# Redesigning a minibinder for a bacterial DNA repair protein

Target, a DNA repair protein from Bacteroidota (possibly one domain of it): MENYHVHQKQLSTICEIEITYHPDFRISDCPKADSSEDLYSILREHWNLNQIALREEFKIILLSTNLRILGISSIASGGMSAVSIDSKLIFSTALLANARGIVLAHNHPSGNLIPSQSDINITKKIKDGAKLLDIEVFDHIILTKDNGYYSFADDGIL

Starting binder, 88 residues: GVGEVEFEAGGRRAHVRVRDDDDELLERAREILRRLIRFLRNNNDDDDEFFEILREFMDILDESDDDEFTREIKRAARSILRAYAMSQ

Computed backbone of the complex, before any changes:
């Protein structure tokens, strides 16, 4: 239910793009990502709040060149301390959506906002790999149930 | 001189035009492209290997001062990954 599929039939090439919920699919109608607080608000709206204190989920926000949010994609779900991320899915999803930027996001079930060393390491790996594909990583947001969020970009460590 | 690499993923074919005037660098690029294709075709989930493949791409691009070669390699990597996404 939380991961709607919108099929867009391409006129010259048959492409199916798997996008989260978008009842009106025009880029100019997509919400604009102006701040980490805006990103957090949208992520919280699309997060399974019944499970946010139980297990980690890793998602990406897909952005246009004008920082419009094209969609949100669920990448991984796993344990409390380490998420086994299949990073080829991050890049392949971004390319399929024709995204020029992404925001990384995951929750800490414990409520701790401090990024782990694993969080820092994977962020750097994804950012470096994204350069090959001309995809910009704009932020990494950590969500909690009741303690708000942490932004790598706001803290200057992106 | 034009080299072409053809690869297939998810029922789609992609062609990459690669200049052949830097034979050693071109051969390394062809090998890493094949490695990426095999990794994706096997639906391999070894994330360390995935990033090693990407690192080798970046090493190849860092060694080249040819902007067209760089654009072609990036285009090829993007095409392979997009084709993989379409097959999922």
């Amino acid at each position: 239910m939380e991961n709607y599929h919108v099929h867009q039939k391409q006129l010259s090439t048959i492409c199916e793009i798997e996008i989260t919920y978008h009842p009106d699919f025009r880029i100019s109608d997509c919400p604009k990502a102006d701040s980490s607080e805006d990103l957090y608000s949208i992520l919280r709206e699309h997060w399974n709040l019944n499970q946010i204190a139980l297990r980690e989920e890793f998602k990406i926000i897909l952005l246009s060149t004008n920082l419009r949010i094209l969609g949100i994609s669920s990448i991984a779900s796993g344990g409390m301390s380490a998420v086994s991320i299949d990073s080829k899915l991050i890049f392949s999803t971004a390319l399929l959506a024709n995204a020029r930027g992404i925001v990384l996001a995951h929750n800490h079930p414990s409520g701790n906002l401090i990024p782990s060393q694993s969080d820092i390491n994977i962020t750097k790996k994804i950012k470096d790999g994204a350069k090959l594909l001309d995809i910009e990583v704009f932020d990494h947001i950590i969500l909690t149930k009741d303690n708000g969020y942490y932004s790598f970009a706001d803290d200057g460590i992106l | 001189g034009v080299g072409e690499v053809e690869f297939e993923a998810g029922g789609r074919r992609a062609h990459v035009r690669v200049r052949d005037d830097d034979d050693e660098l071109l051969e390394r690029a062809r090998e890493i492209l094949r490695r990426l294709i095999r990794f994706l075709r096997n639906n391999n989930d070894d994330d360390d290997e995935f990033f090693e493949i990407l690192r080798e791409f970046m090493d190849i691009l860092d060694e080249s001062d040819d902007d067209e070669f760089t654009r072609e390699i990036k285009r090829a990597a993007r095409s392979i990954l997009r084709a993989y996404a379409m097959s999922q």

Every structure, contact and outcome below is a model's computed view of the interface, not a laboratory measurement.

## F39Q

Problem: Binder residue F39, on helix 1, packs against the target's K88. The mutant puts glutamine there. Can a polar side chain do the job of the aromatic ring?

Solution: The replacement is computed to be highly unfavorable, and the working design stays as it was. Q39 has no reliably predicted placement, so its contacts can't be read. A likely reason is the loss of a greasy ring that could cover the carbon chain of K88.

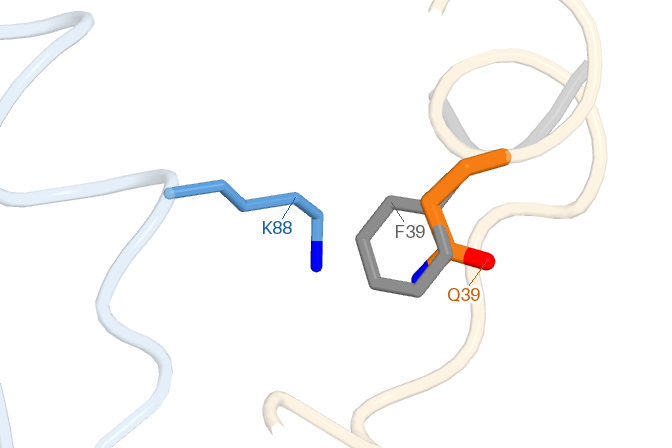
F39Q beside the target's K88, with the old side chain in gray, the new one in orange and the target in blue. Each close-up shows one of several predicted models, with close polar atoms joined by dashes; the text counts only contacts that most of the models share.

## M58Q

Problem: M58, on binder helix 2, packs on the target's L132. Glutamine is similar in length but polar. What happens when it replaces a greasy residue facing a leucine?

Solution: The mutant outperforms its parent in silico and becomes the working design. Q58 makes only slight contact with L132, while binder L54 now reaches that leucine. F51 loses I122 and K74 loses its packing on L132. These contacts don't clearly explain the gain.

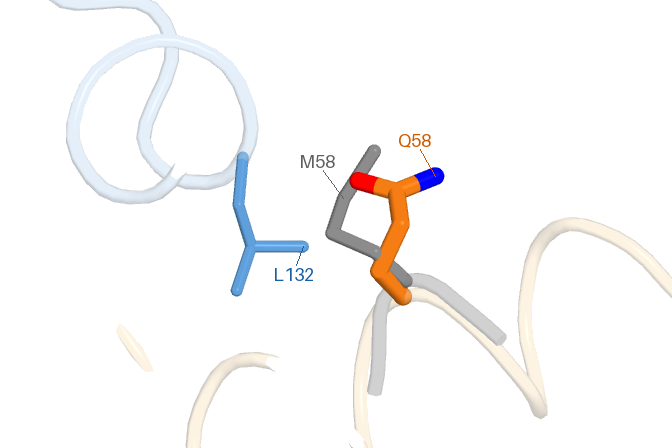
M58Q beside the target's L132.

## R78K

Problem: R78, on binder helix 3, packs on the target's L95 and L133, and its side chain hydrogen-bonds to the backbone of L133. Lysine keeps the positive charge but changes the shape. Is that enough?

Solution: This is a predicted gain, and K78 is carried forward. It still packs on both leucines, gives up the hydrogen bond and forms a salt bridge with the target's D134. That charge pairing probably helps.

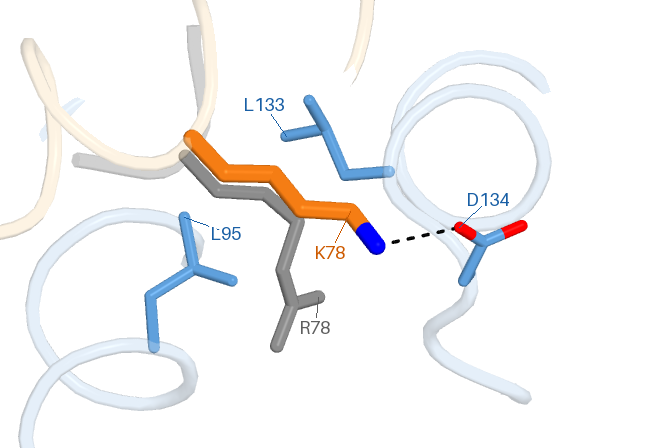
R78K beside the target's L95, L133 and D134.

## F51Y + F57L

Problem: Two helix 2 residues change together. F51 packs on the target's S87, F91, K125 and I126; F57 packs on L132. One replacement adds a hydroxyl to a ring, and the other swaps a ring for a smaller greasy side chain. How does the pair fare?

Solution: The double mutant is computed to be favorable and becomes the working design. Y51 keeps S87, F91 and K125 and adds a hydrogen bond to S87, while L57 only grazes L132. The new hydrogen bond may contribute, but the pose also shifts and the two effects can't be separated.

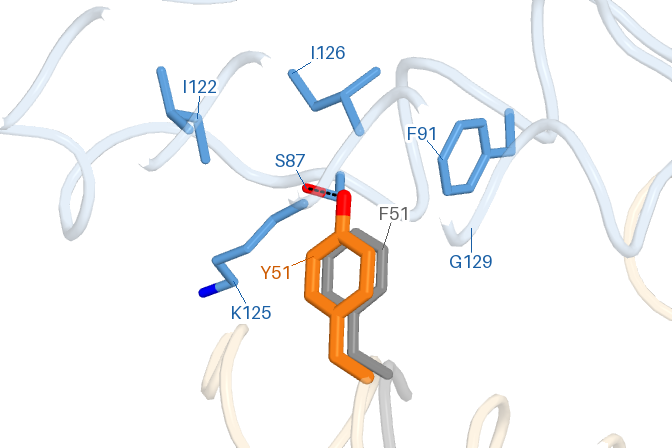
F51Y beside the target's S87, F91, I122, K125, I126 and G129.

## Y51E + A77Q

Problem: Y51 now hydrogen-bonds to the target's S87 and packs on S87, F91 and K125. A77, on binder helix 3, lightly meets L133. Would glutamate at 51, near a lysine, and a longer polar residue at 77 serve better?

Solution: The mutant falls far behind in silico, so both replacements are dropped. E51 keeps only K125, although Q77 packs on L133 and binder D47 gains a salt bridge with K125. Losing the ring's contacts with S87 and F91 plausibly costs more than these additions return, though neither edit was tested alone.

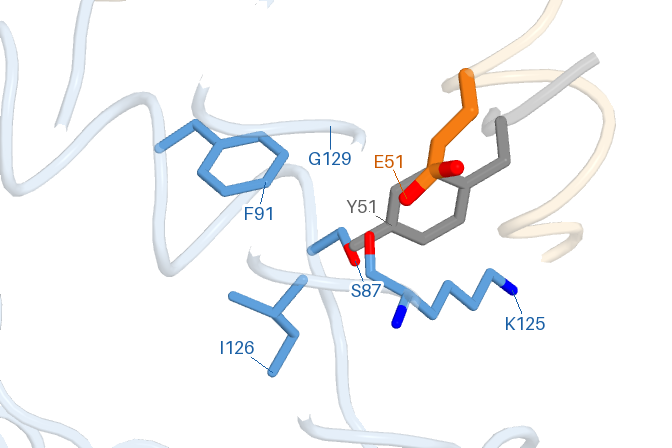
Y51E beside the target's S87, F91, K125, I126 and G129.

## K78N

Problem: K78 packs on the target's L95 and L133 and pairs with D134. Asparagine is polar but shorter and uncharged. Can it hold this position?

Solution: A large predicted loss follows, and K78 stays. N78 still packs on both leucines, but the salt bridge is gone. The missing charge is the likeliest reason.

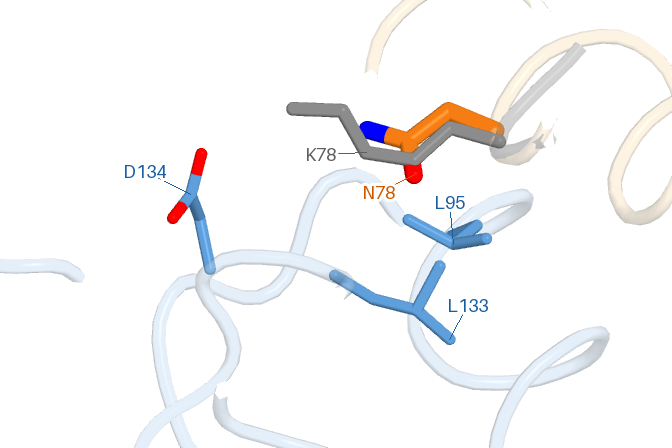
K78N beside the target's L95, L133 and D134.

## F39L + D47S

Problem: F39 packs on the target's K88. D47, at the start of helix 2, packs on S87 and hydrogen-bonds to both its side chain and its backbone, but lies near the like-charged D86. The mutant places leucine at 39 and serine at 47. Does it keep enough?

Solution: It is computed to be strongly unfavorable, and the working design is unchanged. L39 still packs on K88. S47 drops its contacts with S87 for one hydrogen bond to the backbone of I85. Serine's small size may leave this spot underfilled, but the two edits can't be judged separately.

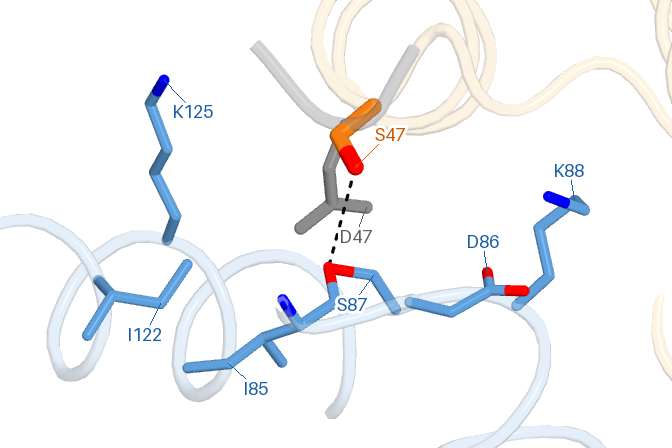
D47S beside the target's I85, D86, S87, K88, I122 and K125.

## D21R + D47M + L61V

Problem: D47 has the same S87 contacts and the same acidic neighbor, D86. Here methionine replaces it, while arginine replaces D21, a loop residue with no steady target contact, and valine replaces L61, which lightly touches L132 from helix 2. What does the trio do?

Solution: The mutant outperforms the working design in silico and takes its place. M47 packs on D86, S87 and K88, giving up D47's hydrogen bonds. R21 still has no steady contact, and V61 touches L132 as lightly as before. Removing a negative charge beside D86 while adding greasy contact may help, but the pose shifts and the credit remains shared.

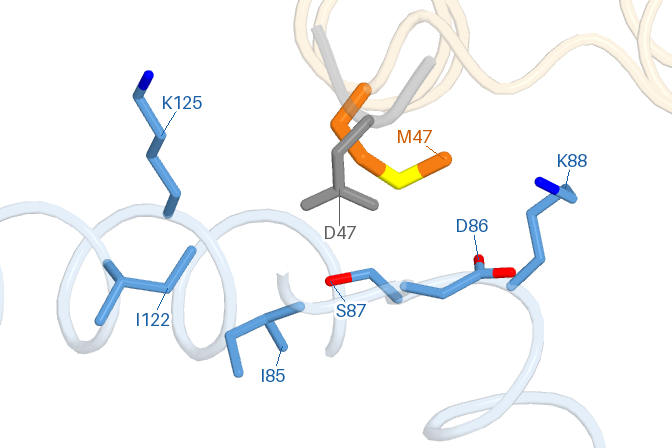
D47M beside the target's I85, D86, S87, K88, I122 and K125.

## L54Y

Problem: L54, in the middle of helix 2, packs on the target's F91, G129 and L132. Tyrosine is larger and aromatic. Does more surface help?

Solution: The prediction is a large loss, and L54 stays. Y54 keeps all three contacts and adds L133, but Q58 loses L132 and R82 loses its hydrogen bond to the backbone of L95. The bulkier ring probably disturbs its neighbors.

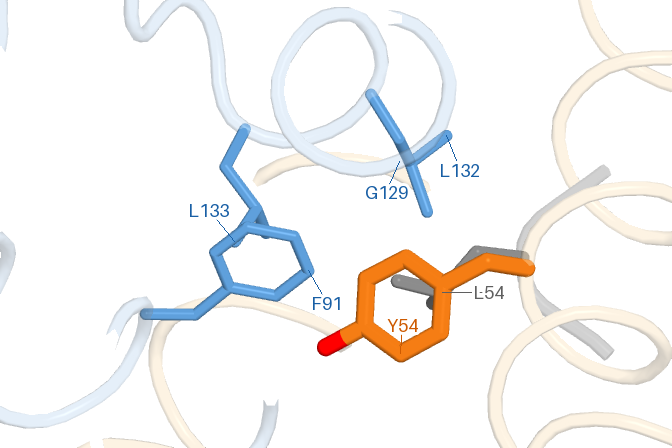
L54Y beside the target's F91, G129, L132 and L133.

## E49D + E68Q

Problem: Neither E49 on helix 2 nor E68 on helix 3 has a steady target contact. Aspartate shortens the first, and glutamine removes the charge of the second. Do such positions matter?

Solution: The computed result is practically level, so the working design is kept. Both new residues remain without steady contacts, which fits the flat outcome, though Y51 gains packing on I122.

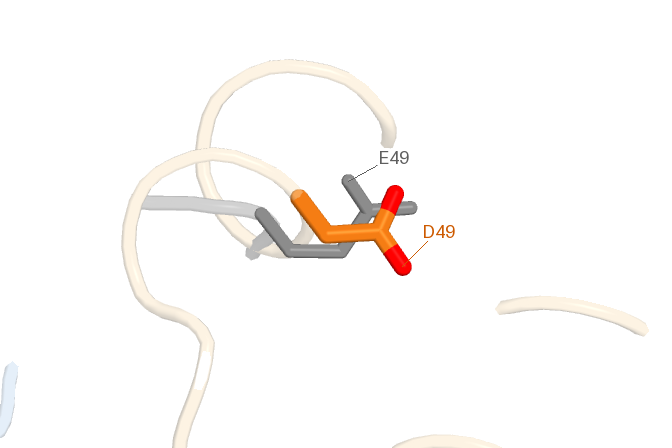
E49D, with no target residue close enough to be drawn.

## N44D + Q58F + Y84D

Problem: N44, in a loop, uses its backbone to hydrogen-bond to the target's K88. Q58 packs on K131 and L132 and hydrogen-bonds to the backbone of L132. Y84, on helix 3, packs on K88. What if these become aspartate, phenylalanine and aspartate?

Solution: The triple mutant does far worse in silico and is set aside. D44 keeps its backbone bond and F58 its packing, but the side-chain hydrogen bond at 58 disappears and D84 has no steady contact. Phenylalanine can't make that bond, a plausible part of a loss shared by three edits.

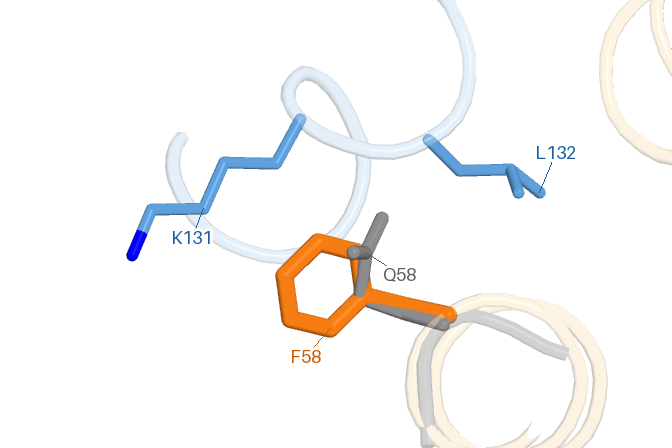
Q58F beside the target's K131 and L132.

## F50S + Y51F + L81R

Problem: F50 packs on the target's S87, K88 and F91; Y51 packs on S87 and K125 and hydrogen-bonds to S87; L81, on helix 3, packs on L95 and L133. The replacements are serine, phenylalanine and arginine. Does the interface tolerate all three?

Solution: They are computed to be very unfavorable together, and the working design stands. None of the new residues is placed with confidence. Placing a charge at 81, among leucines, is one likely problem, but the edits can't be ranked.

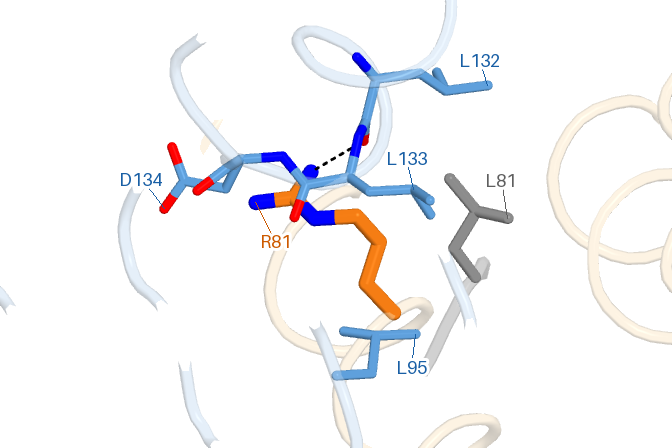
L81R beside the target's L95, L132, L133 and D134.

## M86R

Problem: M86, near the end of helix 3, lightly touches the target's H5 and L96. Arginine is longer and charged. Does this edge position notice?

Solution: Hardly: the prediction is about even, and M86 is retained. R86 packs on L96 as the pose shifts. The position seems tolerant, perhaps because its original contacts were slight.

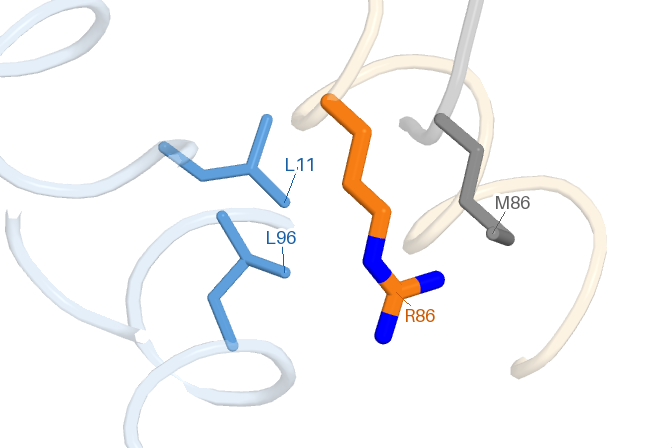
M86R beside the target's L11 and L96.

## M47E + F50L + Q58W

Problem: M47 packs on the target's D86, S87 and K88, F50 on S87, K88 and F91, and Q58 on K131 and L132, with a hydrogen bond to the backbone of L132. Glutamate, leucine and tryptophan take their places. Is this a fair exchange?

Solution: The mutant underperforms in silico, by a plain margin, and is not carried forward. E47 hydrogen-bonds to S87 but again puts a negative charge near D86. L50 loses F91, and W58 keeps its packing without the hydrogen bond. Any of these could contribute.

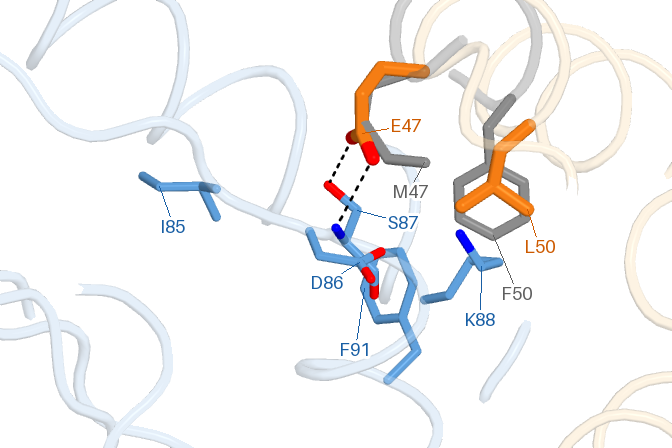
M47E and F50L beside the target's I85, D86, S87, K88 and F91.

## K78L

Problem: K78 packs on the target's L95, L133 and D134 and forms a salt bridge with D134. Leucine suits the two leucines but has no charge. Which matters more?

Solution: The replacement brings a large predicted loss, so lysine remains. L78 still packs on L95 and L133, but the salt bridge is gone. As with asparagine, packing alone appears insufficient here.

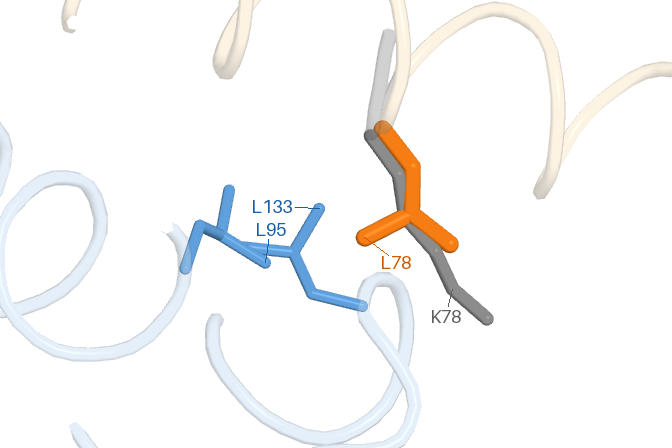
K78L beside the target's L95 and L133.

## D48E + F50H + Y84M

Problem: D48 forms a salt bridge with the target's K125, F50 packs on S87, K88 and F91, and Y84 packs on K88. The mutant offers glutamate, histidine and methionine. Are these near relatives good enough?

Solution: Together they are computed to be far worse, and the working design holds. E48 and M84 have no steady contact; H50 gains a hydrogen bond to S87 but loses F91. The lost salt bridge is a likely contributor: the same charge on a longer side chain doesn't keep the pairing.

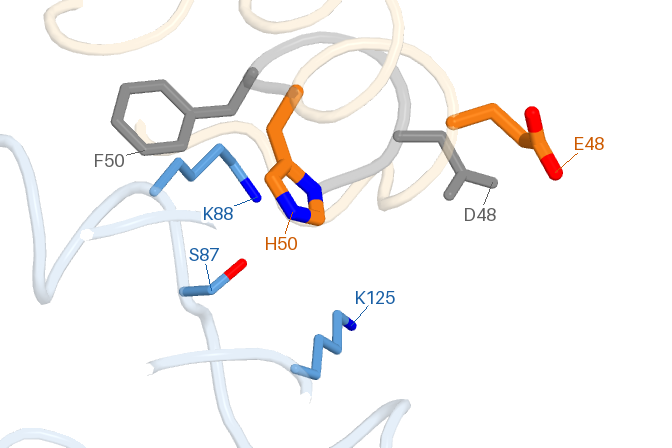
D48E and F50H beside the target's S87, K88 and K125.

## L40M

Problem: L40, on helix 1, packs on the target's K88. Methionine is also greasy, but more flexible. Does the swap register?

Solution: The two designs come out about equal in silico, and L40 is kept. M40 still packs on K88, and the similar character of the side chains probably explains the small effect.

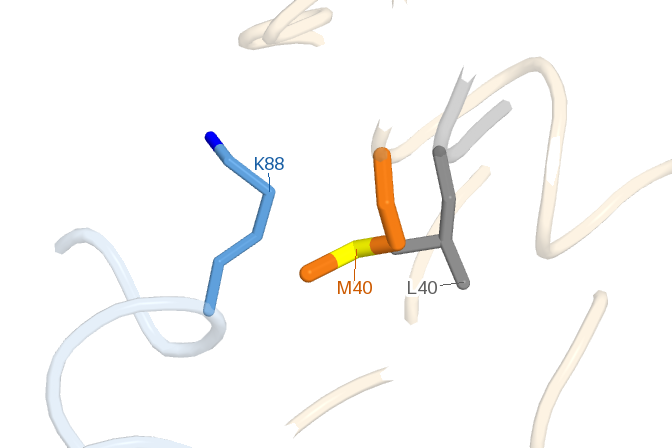
L40M beside the target's K88.

## The final design

The best design overall is the one formed at D21R + D47M + L61V, which also carries M58Q, R78K, F51Y and F57L. It is predicted to be far better than the start: GVGEVEFEAGGRRAHVRVRDRDDELLERAREILRRLIRFLRNNNDDMDEFYEILRELQDIVDESDDDEFTREIKRAAKSILRAYAMSQ

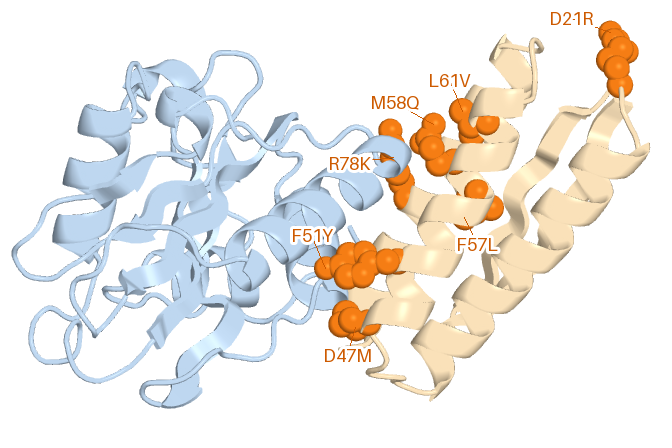
The whole final complex, with the target in pale blue, the binder in pale orange and the side chains that differ from the start as orange spheres.

## What this target wants from a binder

The predictions favor a greasy helix face with charges at chosen points. Position 78 gives the clearest lesson: it needs lysine, which packs on the target's L95 and L133 while pairing with D134. Arginine is computed to be weaker, and asparagine and leucine much weaker.

Around K88, keep phenylalanine at 39; leucine or methionine serves at 40. Leucine suits 54, where tyrosine looks too bulky. At 58, glutamine is favored over methionine, and mutants with aromatic residues there also lose, though alongside other edits.

More tentatively, the predictions support methionine at 47, away from acids that crowd D86; phenylalanine at 50; tyrosine at 51, for S87; aspartate at 48, for K125; leucine at 81; and tyrosine at 84. These were changed only in combination, so their separate effects remain uncertain. Avoid giving up the D134 salt bridge for greasier packing, and expect little from positions that barely meet the target.